The target was a GNAT family protein from Micrococcaceae.

Target sequence: MEVLHAATRHVFTSMQQVDRFEGQTREDNIAMRRTFLKCGWVKEAHYREGWPVEGGEPLASVAYAILRRDWETGRTTTFVWEDLVL

Starting binder sequence: LRIRVFIDDDGNIVRVRVFDDDEVKFEFEPLPDEDDDDPDVSYARLILFDKDGNVTFYRIRYDGDRLEINREEFEDEFDDDVRDILRYFLRRYR

This is the structural model for those sequences.
Amino acid sequence: MEVLHAATRHVFTSMQQVDRFEGQTREDNIAMRRTFLKCGWVKEAHYREGWPVEGGEPLASVAYAILRRDWETGRTTTFVWEDLVL
Amino acid sequence: LRIRVFIDDDGNIVRVRVFDDDEVKFEFEPLPDEDDDDPDVSYARLILFDKDGNVTFYRIRYDGDRLEINREEFEDEFDDDVRDILRYFLRRYR
Repeated sequence: MEVLHAATRHVFTSMQQVDRFEGQTREDNIAMRRTFLKCGWVKEAHYREGWPVEGGEPLASVAYAILRRDWETGRTTTFVWEDLVL
Repeated sequence: LRIRVFIDDDGNIVRVRVFDDDEVKFEFEPLPDEDDDDPDVSYARLILFDKDGNVTFYRIRYDGDRLEINREEFEDEFDDDVRDILRYFLRRYR
């Protein structure tokens, strides 16, 4: 948790051209997923079978990101999970 | 730019990918220490993508101050972004 906070601060303060900081982890890595959320990151993707597992079935990869504008303002830009109906 | 990190079950960063717009600009994988080298030295495999679609692979060594590529002295001609991102994510915590 402190590492992700420090990394986020460093990226946005030292690399002014970076507007998005993204992370992916395996879906069952609950500790890392909680850490993303506690640092203000937003879940943006679920990649079915996106993370290979040695000796087993692949698990999903889940993606989180934080926006520079949200980090600077303390707000959270969200979106509605919605898709076209066929 | 966008920076994407991939984090394994132990909390280690196993890959960093950097995008300029929708194209991958470069990517690197931290490599484990395989020798009894200085614990202050980091290794990585770097993949650079040029504007013509060519990819180039480099072996990176970082000692906390200098970046070396392919066991040769590295000319510091890389984009500041590449250098700064490599230095940050390959640093050894002291």

Every structure here was computed, and every statement about binding was inferred from those models rather than measured.

## Design 1

D9Q outperformed the starting design in silico. In the loop after the binder's first strand, D9 had formed a salt bridge with target R26 but also sat near the like charge of target D28. Q9 instead hydrogen-bonded to D28 and packed against target R26 and N29, while binder D81 lost its packing on target Q17. A neutral amide probably suited this patch of mixed charge better than an acid. D9Q was carried forward as the running best.

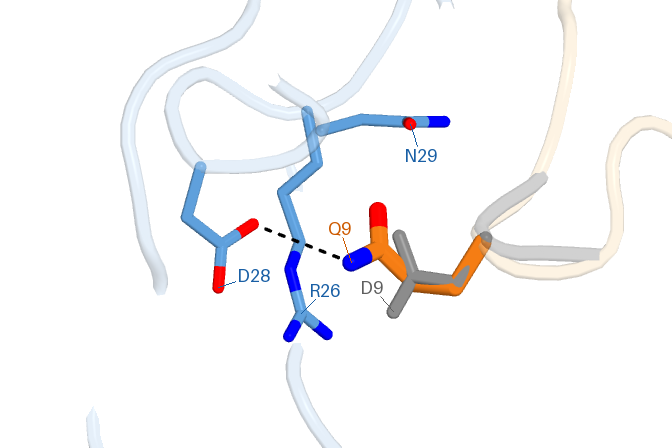
D9Q beside target R26, D28 and N29, with the old side chain in gray, the new one in orange and target residues in blue. In every panel, a dashed line is a polar contact in that particular model; some don't hold up in repeat predictions, and the text doesn't count them.

## Design 2

R2E+I7R made a much poorer predicted binder than the running best, and no reliable pose emerged. Both positions lay on the binder's first strand, which paired with a target strand through backbone hydrogen bonds. R2 had formed a salt bridge with target E22, despite the nearby positive charge of target R20, and I7 had packed against target M32. Reversing the first charge or placing a charge against methionine could each have been responsible.

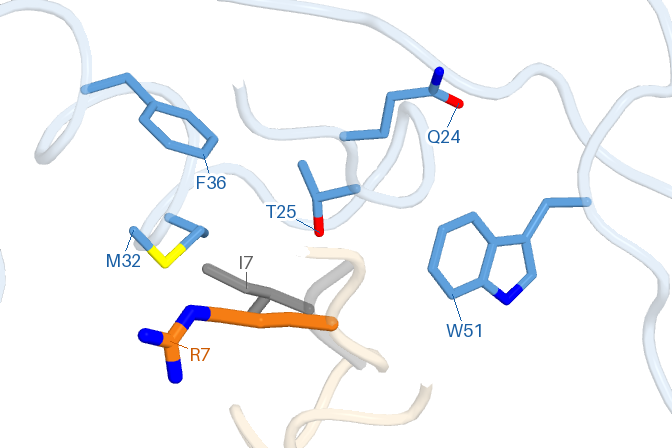
I7R, overlaid on the earlier design's pose, with target Q24, T25, M32, F36 and W51.

## Design 3

With I85W+Y88N, predicted binding was far weaker, and the complex could not be modelled with confidence. On the binder's helix, I85 had rested against target M15, and Y88 against A7 and H10 of a target helix. Tryptophan may have been too bulky, or asparagine too small and polar to replace the ring; the pair did not separate these possibilities.

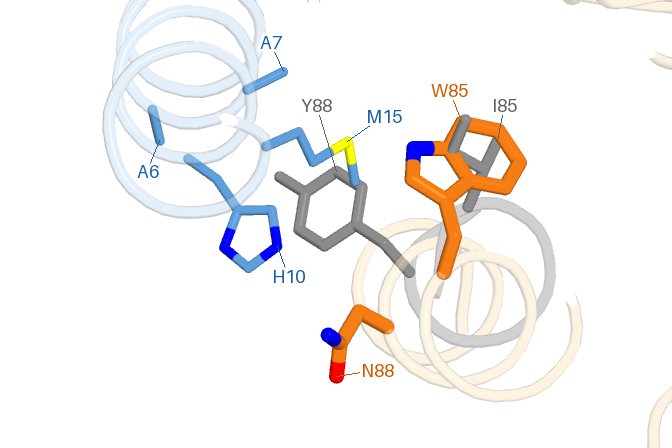
I85W+Y88N, overlaid on the earlier design's pose, with target A6, A7, H10 and M15.

## Design 4

R4L+Y88H underperformed the running best by a wide margin in silico. On the binder's first strand, L4 lay against target E22, G23 and Q24 but could not reproduce R4's salt bridge to E22. H88 touched target H10, V11 and M15, giving up the tyrosine's contact with A7. Binder I7 gained target F36, while binder I3 lost target V11. The new packing apparently did not make up for what was lost, though neither substitution could be blamed individually.

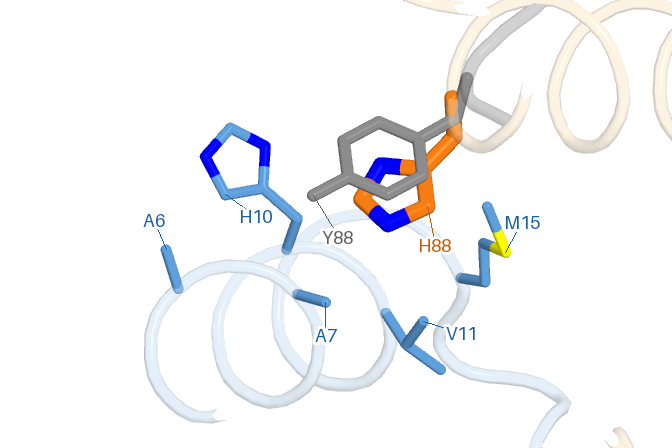
Y88H with target A6, A7, H10, V11 and M15.

## Design 5

D84F was expected to reduce affinity relative to the running best. D84, on the binder's helix, had only grazed target M15, whereas F84 packed against target H10, S14 and M15. These added contacts did not explain the decline, and showed that covering more of the target was not enough to improve a prediction.

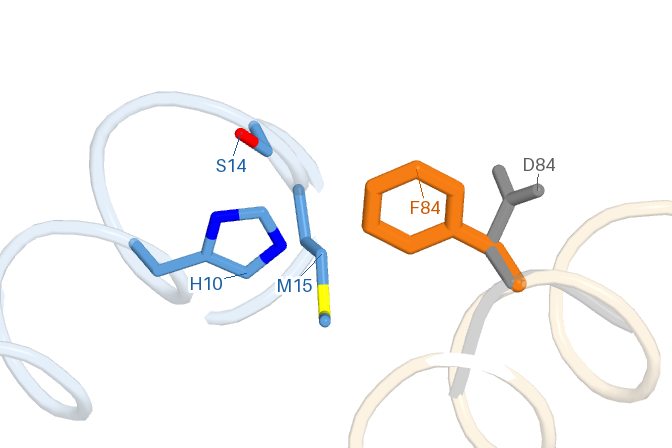
D84F with target H10, S14 and M15.

## Design 6

Predicted binding was sharply reduced by R4K+I85D, which left the binder's placement uncertain. Lysine retained the positive charge that binder R4 had offered target E22, although with a different reach and hydrogen-bonding geometry. Aspartate put a charge where binder I85 had packed against target M15. That seemed the harsher change chemically, but it was not tested alone.

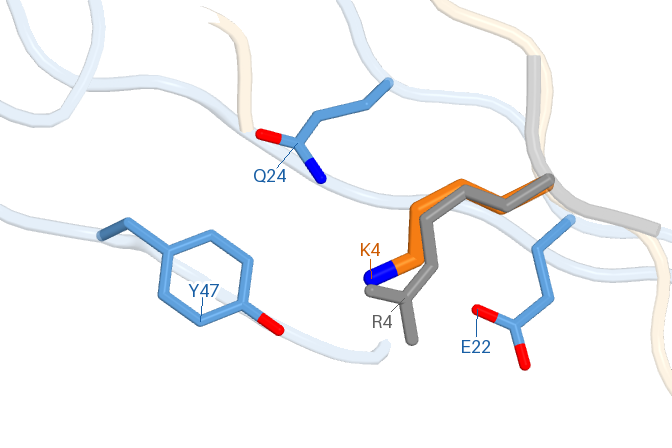
R4K with target E22, Q24 and Y47.

## Design 7

I3M+I7K gave far weaker predicted binding than the running best and no dependable pose. Binder I3 had nestled against the hydrophobic target residues V11, V18 and F21, and binder I7 against target M32. Isoleucine's branched side chain favors strand geometry, so both replacements may have loosened the pairing strand, with lysine also bringing a charge to a nonpolar contact.

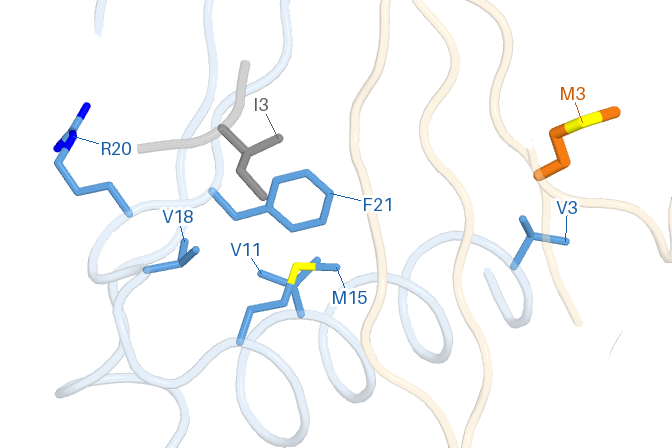
I3M, overlaid on the earlier design's pose, with target V3, V11, M15, V18, R20 and F21.

## Design 8

L1M+V5L was a better predicted binder than the running best. At the start of the binder's first strand, M1 kept the leucine's backbone hydrogen bonds to target Q17 and D19 and its packing on Q17 and V18. L5 likewise kept the valine's backbone bonds to target E22 and Q24 and its packing on F21. Binder I7 additionally reached target F36, although that contact had also appeared in Design 4. Slightly longer hydrophobic side chains may have fitted more snugly, but the credit could not be divided. Both substitutions joined D9Q in the new running best.

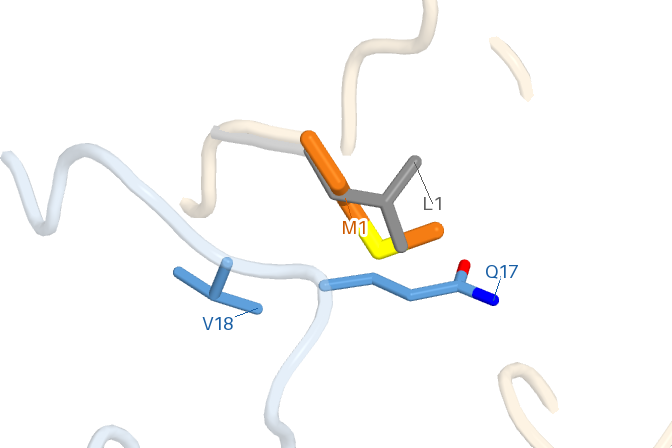
L1M with target Q17 and V18.

## Design 9

L5Y greatly underperformed this new running best in silico. Binder Y5 still packed on target F21 and preserved the backbone bonds to E22 and Q24, but F89 on the binder's helix no longer touched F21. A site that accommodated valine and leucine was probably too tight for the large, polar-tipped ring, which may have displaced F89.

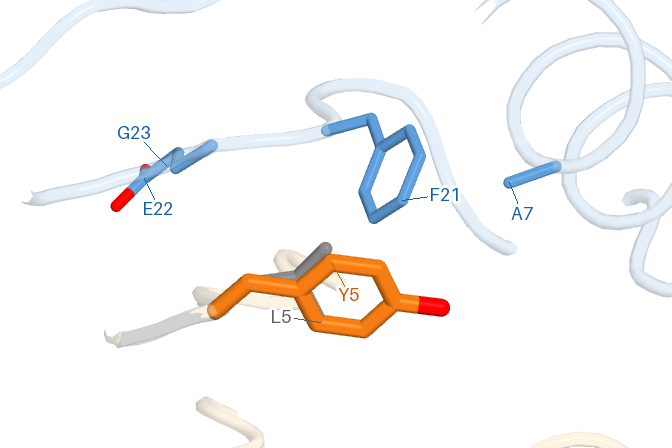
L5Y with target A7, F21, E22 and G23.

## Design 10

F74E was expected to reduce affinity substantially. Neither phenylalanine nor glutamate at this binder loop position made a persistent contact with the target, so the interface offered no explanation. One possibility was that F74 supported the binder's own fold in a way a charged residue could not.

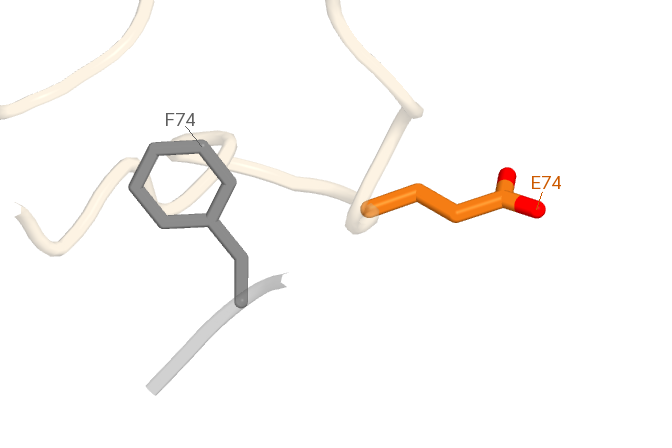
F74E, with the old binder overlaid on the new pose and no target residue near enough to draw.

## Design 11

For M1R+D8V, predicted binding was much weaker than for the running best, with no trustworthy model of the complex. Binder M1 had packed against target Q17 and V18, and D8, just past the binder's first strand, had made a hydrogen bond involving the backbone with target N29. Arginine may have been ill suited to a site that accepted leucine and methionine, or valine may have altered the loop's shape.

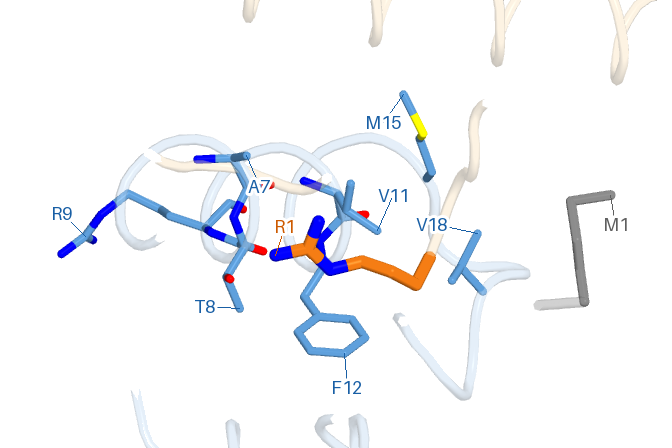
M1R, overlaid on the earlier design's pose, with target A7, T8, R9, V11, F12, M15 and V18.

## Design 12

I3Q+Q9H was a far poorer predicted binder, and its pose was unresolved. Glutamine put a polar amide where binder I3 had met target V11, V18 and F21, a plausible cost in so hydrophobic a site. Histidine replaced binder Q9, which had hydrogen-bonded to target D28 and packed on R26 and N29. Either change could have contributed.

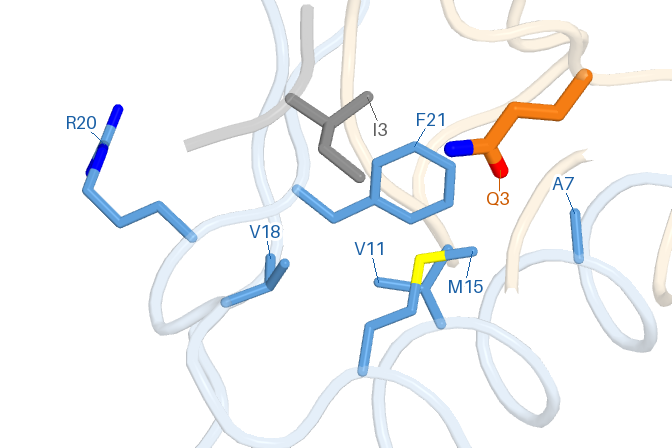
I3Q, overlaid on the earlier design's pose, with target A7, V11, M15, V18, R20 and F21.

## Design 13

R4E+F6R reduced predicted binding compared with the running best. Binder E4 gained a hydrogen bond to target Q24, but faced target E22 with a like charge where R4 had made a salt bridge. Binder R6 stayed against target W51 and hydrogen-bonded to the backbone of G50, while losing F6's packing on Q24. Charge repulsion and the missing aromatic ring may together have outweighed the new hydrogen bonds.

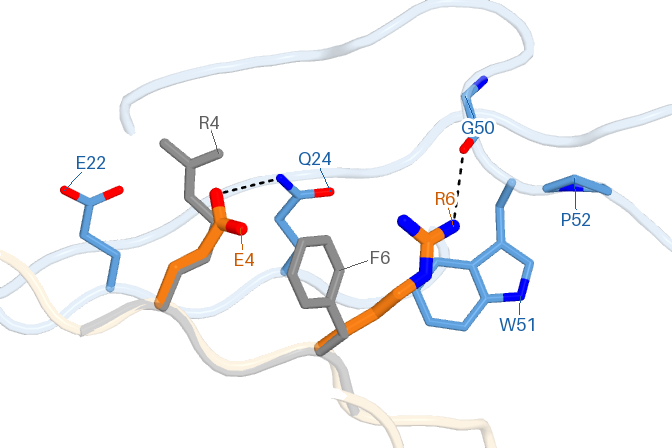
R4E+F6R with target E22, Q24, G50, W51 and P52.

## Design 14

I60V left predicted binding essentially unchanged. This position, on the binder's fifth strand, had no lasting target contact with either residue, and trimming one carbon from a branched hydrophobic side chain was apparently tolerated. The running best stayed as it was.

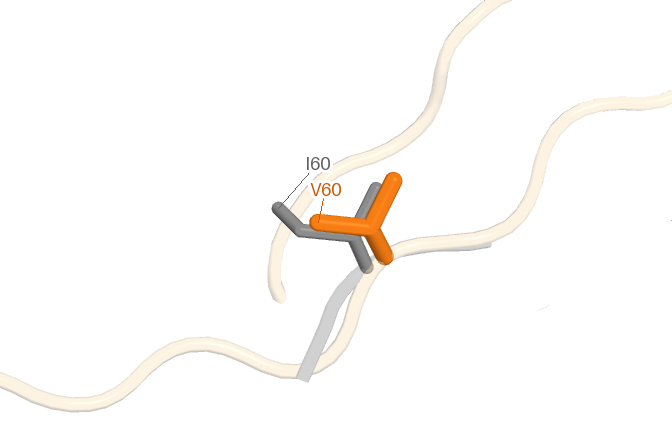
I60V, with no target residue near enough to draw.

## Design 15

E72A+D81F performed about as well as the running best in silico. Binder loop position 72 stayed out of steady contact with the target before and after. On the binder's helix, D81 had only brushed target Q17, whereas F81 packed against target M15, Q17 and V18. The wider contact came with no net benefit, and the pair was not kept.

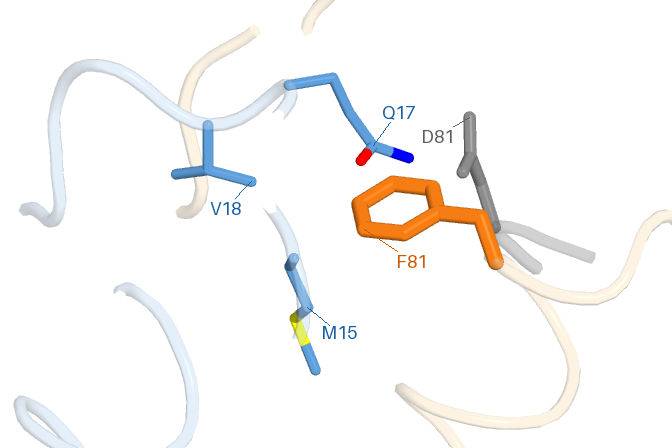
D81F with target M15, Q17 and V18.

## Design 16

F6V+D8E was expected to reduce affinity severely, and yielded no convincing pose. Valine removed the ring with which binder F6 had packed against target Q24 and W51. Glutamate kept the charge of binder D8 but lengthened the side chain, possibly disturbing the loop's hydrogen bond to target N29. Their individual effects remained unknown.

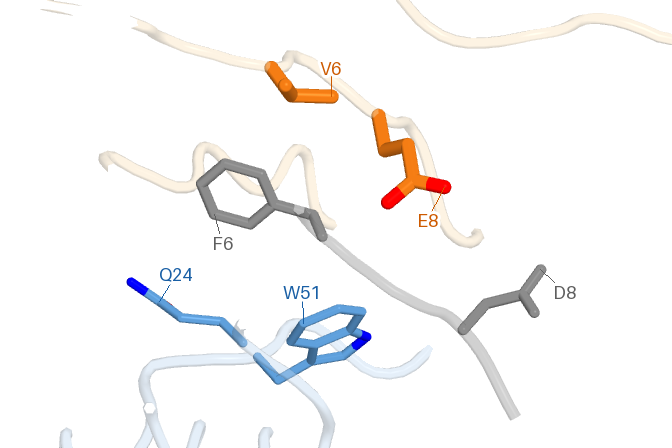
F6V+D8E, overlaid on the earlier design's pose, with target Q24 and W51.

## Design 17

With D81F alone, predicted binding was roughly unchanged. Binder F81 again replaced a glancing contact at target Q17 with packing on M15, Q17 and V18. Together with Design 15, this suggested that E72A had not been masking a gain and that extra hydrophobic surface here added little. It was not carried forward.

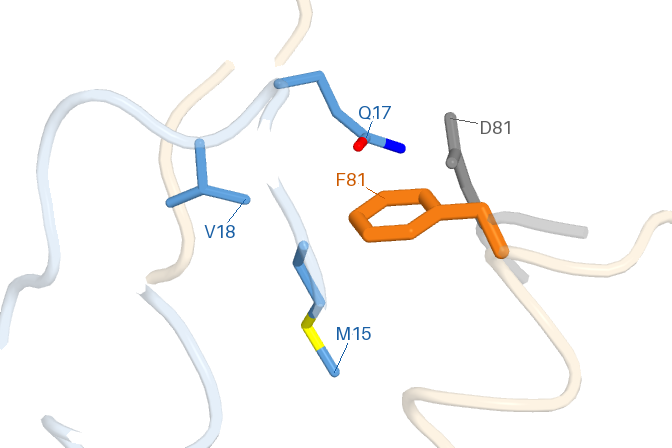
D81F on its own, with target M15, Q17 and V18.

## Design 18

I3F made predicted binding far weaker. Binder F3 kept the contacts with target V11, V18 and F21 and added M15, but lost the backbone hydrogen bond to target R20, retaining the one to E22. Elsewhere, binder R4 gained packing on target Q24, and binder Y88 a hydrogen bond to the backbone of target A6. The ring may have pried the paired strands apart. With the earlier methionine and glutamine designs, this suggested that isoleucine's shape mattered as well as its hydrophobicity.

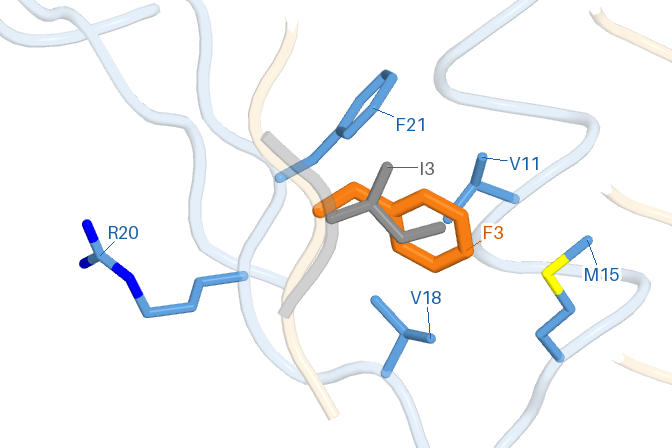
I3F with target V11, M15, V18, R20 and F21.

## Design 19

I7T fell far short of the running best in silico. Binder T7 kept the backbone pairing with target Q24, hydrogen-bonded to T25 and still touched M32, but no longer reached F36. Binder F6 also lost its packing on target W51. Threonine is branched like isoleucine but smaller and polar, so this site probably needed hydrophobic bulk, consistent with the earlier arginine and lysine designs.

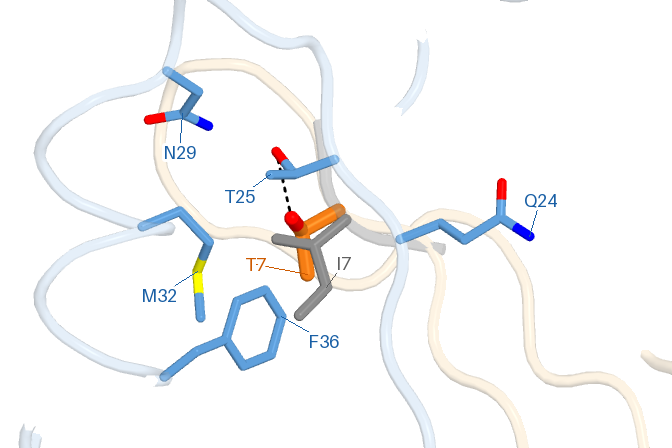
I7T with target Q24, T25, N29, M32 and F36.

## The resulting binder

The overall best was Design 8, carrying L1M+V5L+D9Q. Its interface was modelled with confidence, and its predicted binding was far stronger than that of the starting design.

Final binder sequence: MRIRLFIDQDGNIVRVRVFDDDEVKFEFEPLPDEDDDDPDVSYARLILFDKDGNVTFYRIRYDGDRLEINREEFEDEFDDDVRDILRYFLRRYR

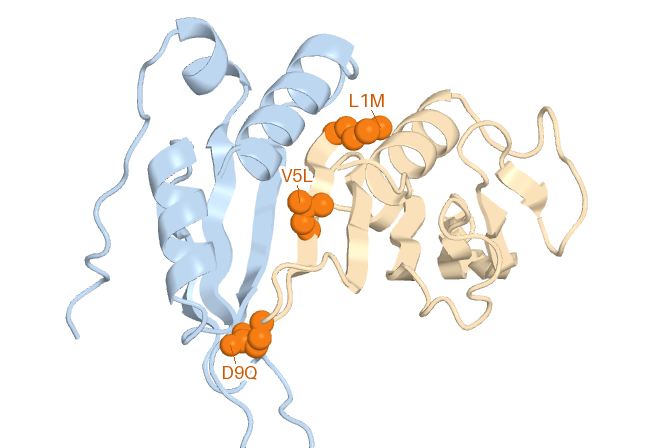
The whole final complex, with the target in pale blue, the binder in pale orange and side chains that differ from the start as orange spheres.

## What the predictions favored

The predictions favored a binder strand, positions 1 to 7, paired backbone to backbone along target Q17 to Q24. Its odd-numbered side chains needed to be hydrophobic and closely sized: methionine or leucine at 1 against target V18, isoleucine at 3 against V11, V18 and F21, leucine or valine at 5 against F21, and isoleucine at 7 against M32 and F36. In the following loop, neutral glutamine at 9 was preferred to aspartate between target R26 and D28.

The best models also kept binder R2 and R4 paired with target E22, F6 against target W51, and D8 beside target N29. From the binder's helix, I85, Y88 and F89 covered target M15, A7 with H10, and F21, respectively. Support for these choices was less direct, since F89 was never varied and the others changed only in paired substitutions.

The clearest things to avoid were aromatic rings at binder positions 3 and 5, a small polar residue at 7, and an acid in place of F74, even though it lay off the interface. Added phenylalanines on the binder's helix were neutral at 81 and unfavorable at 84, so the predictions rewarded intact strand pairing and well-fitted side chains over simply touching more of the target.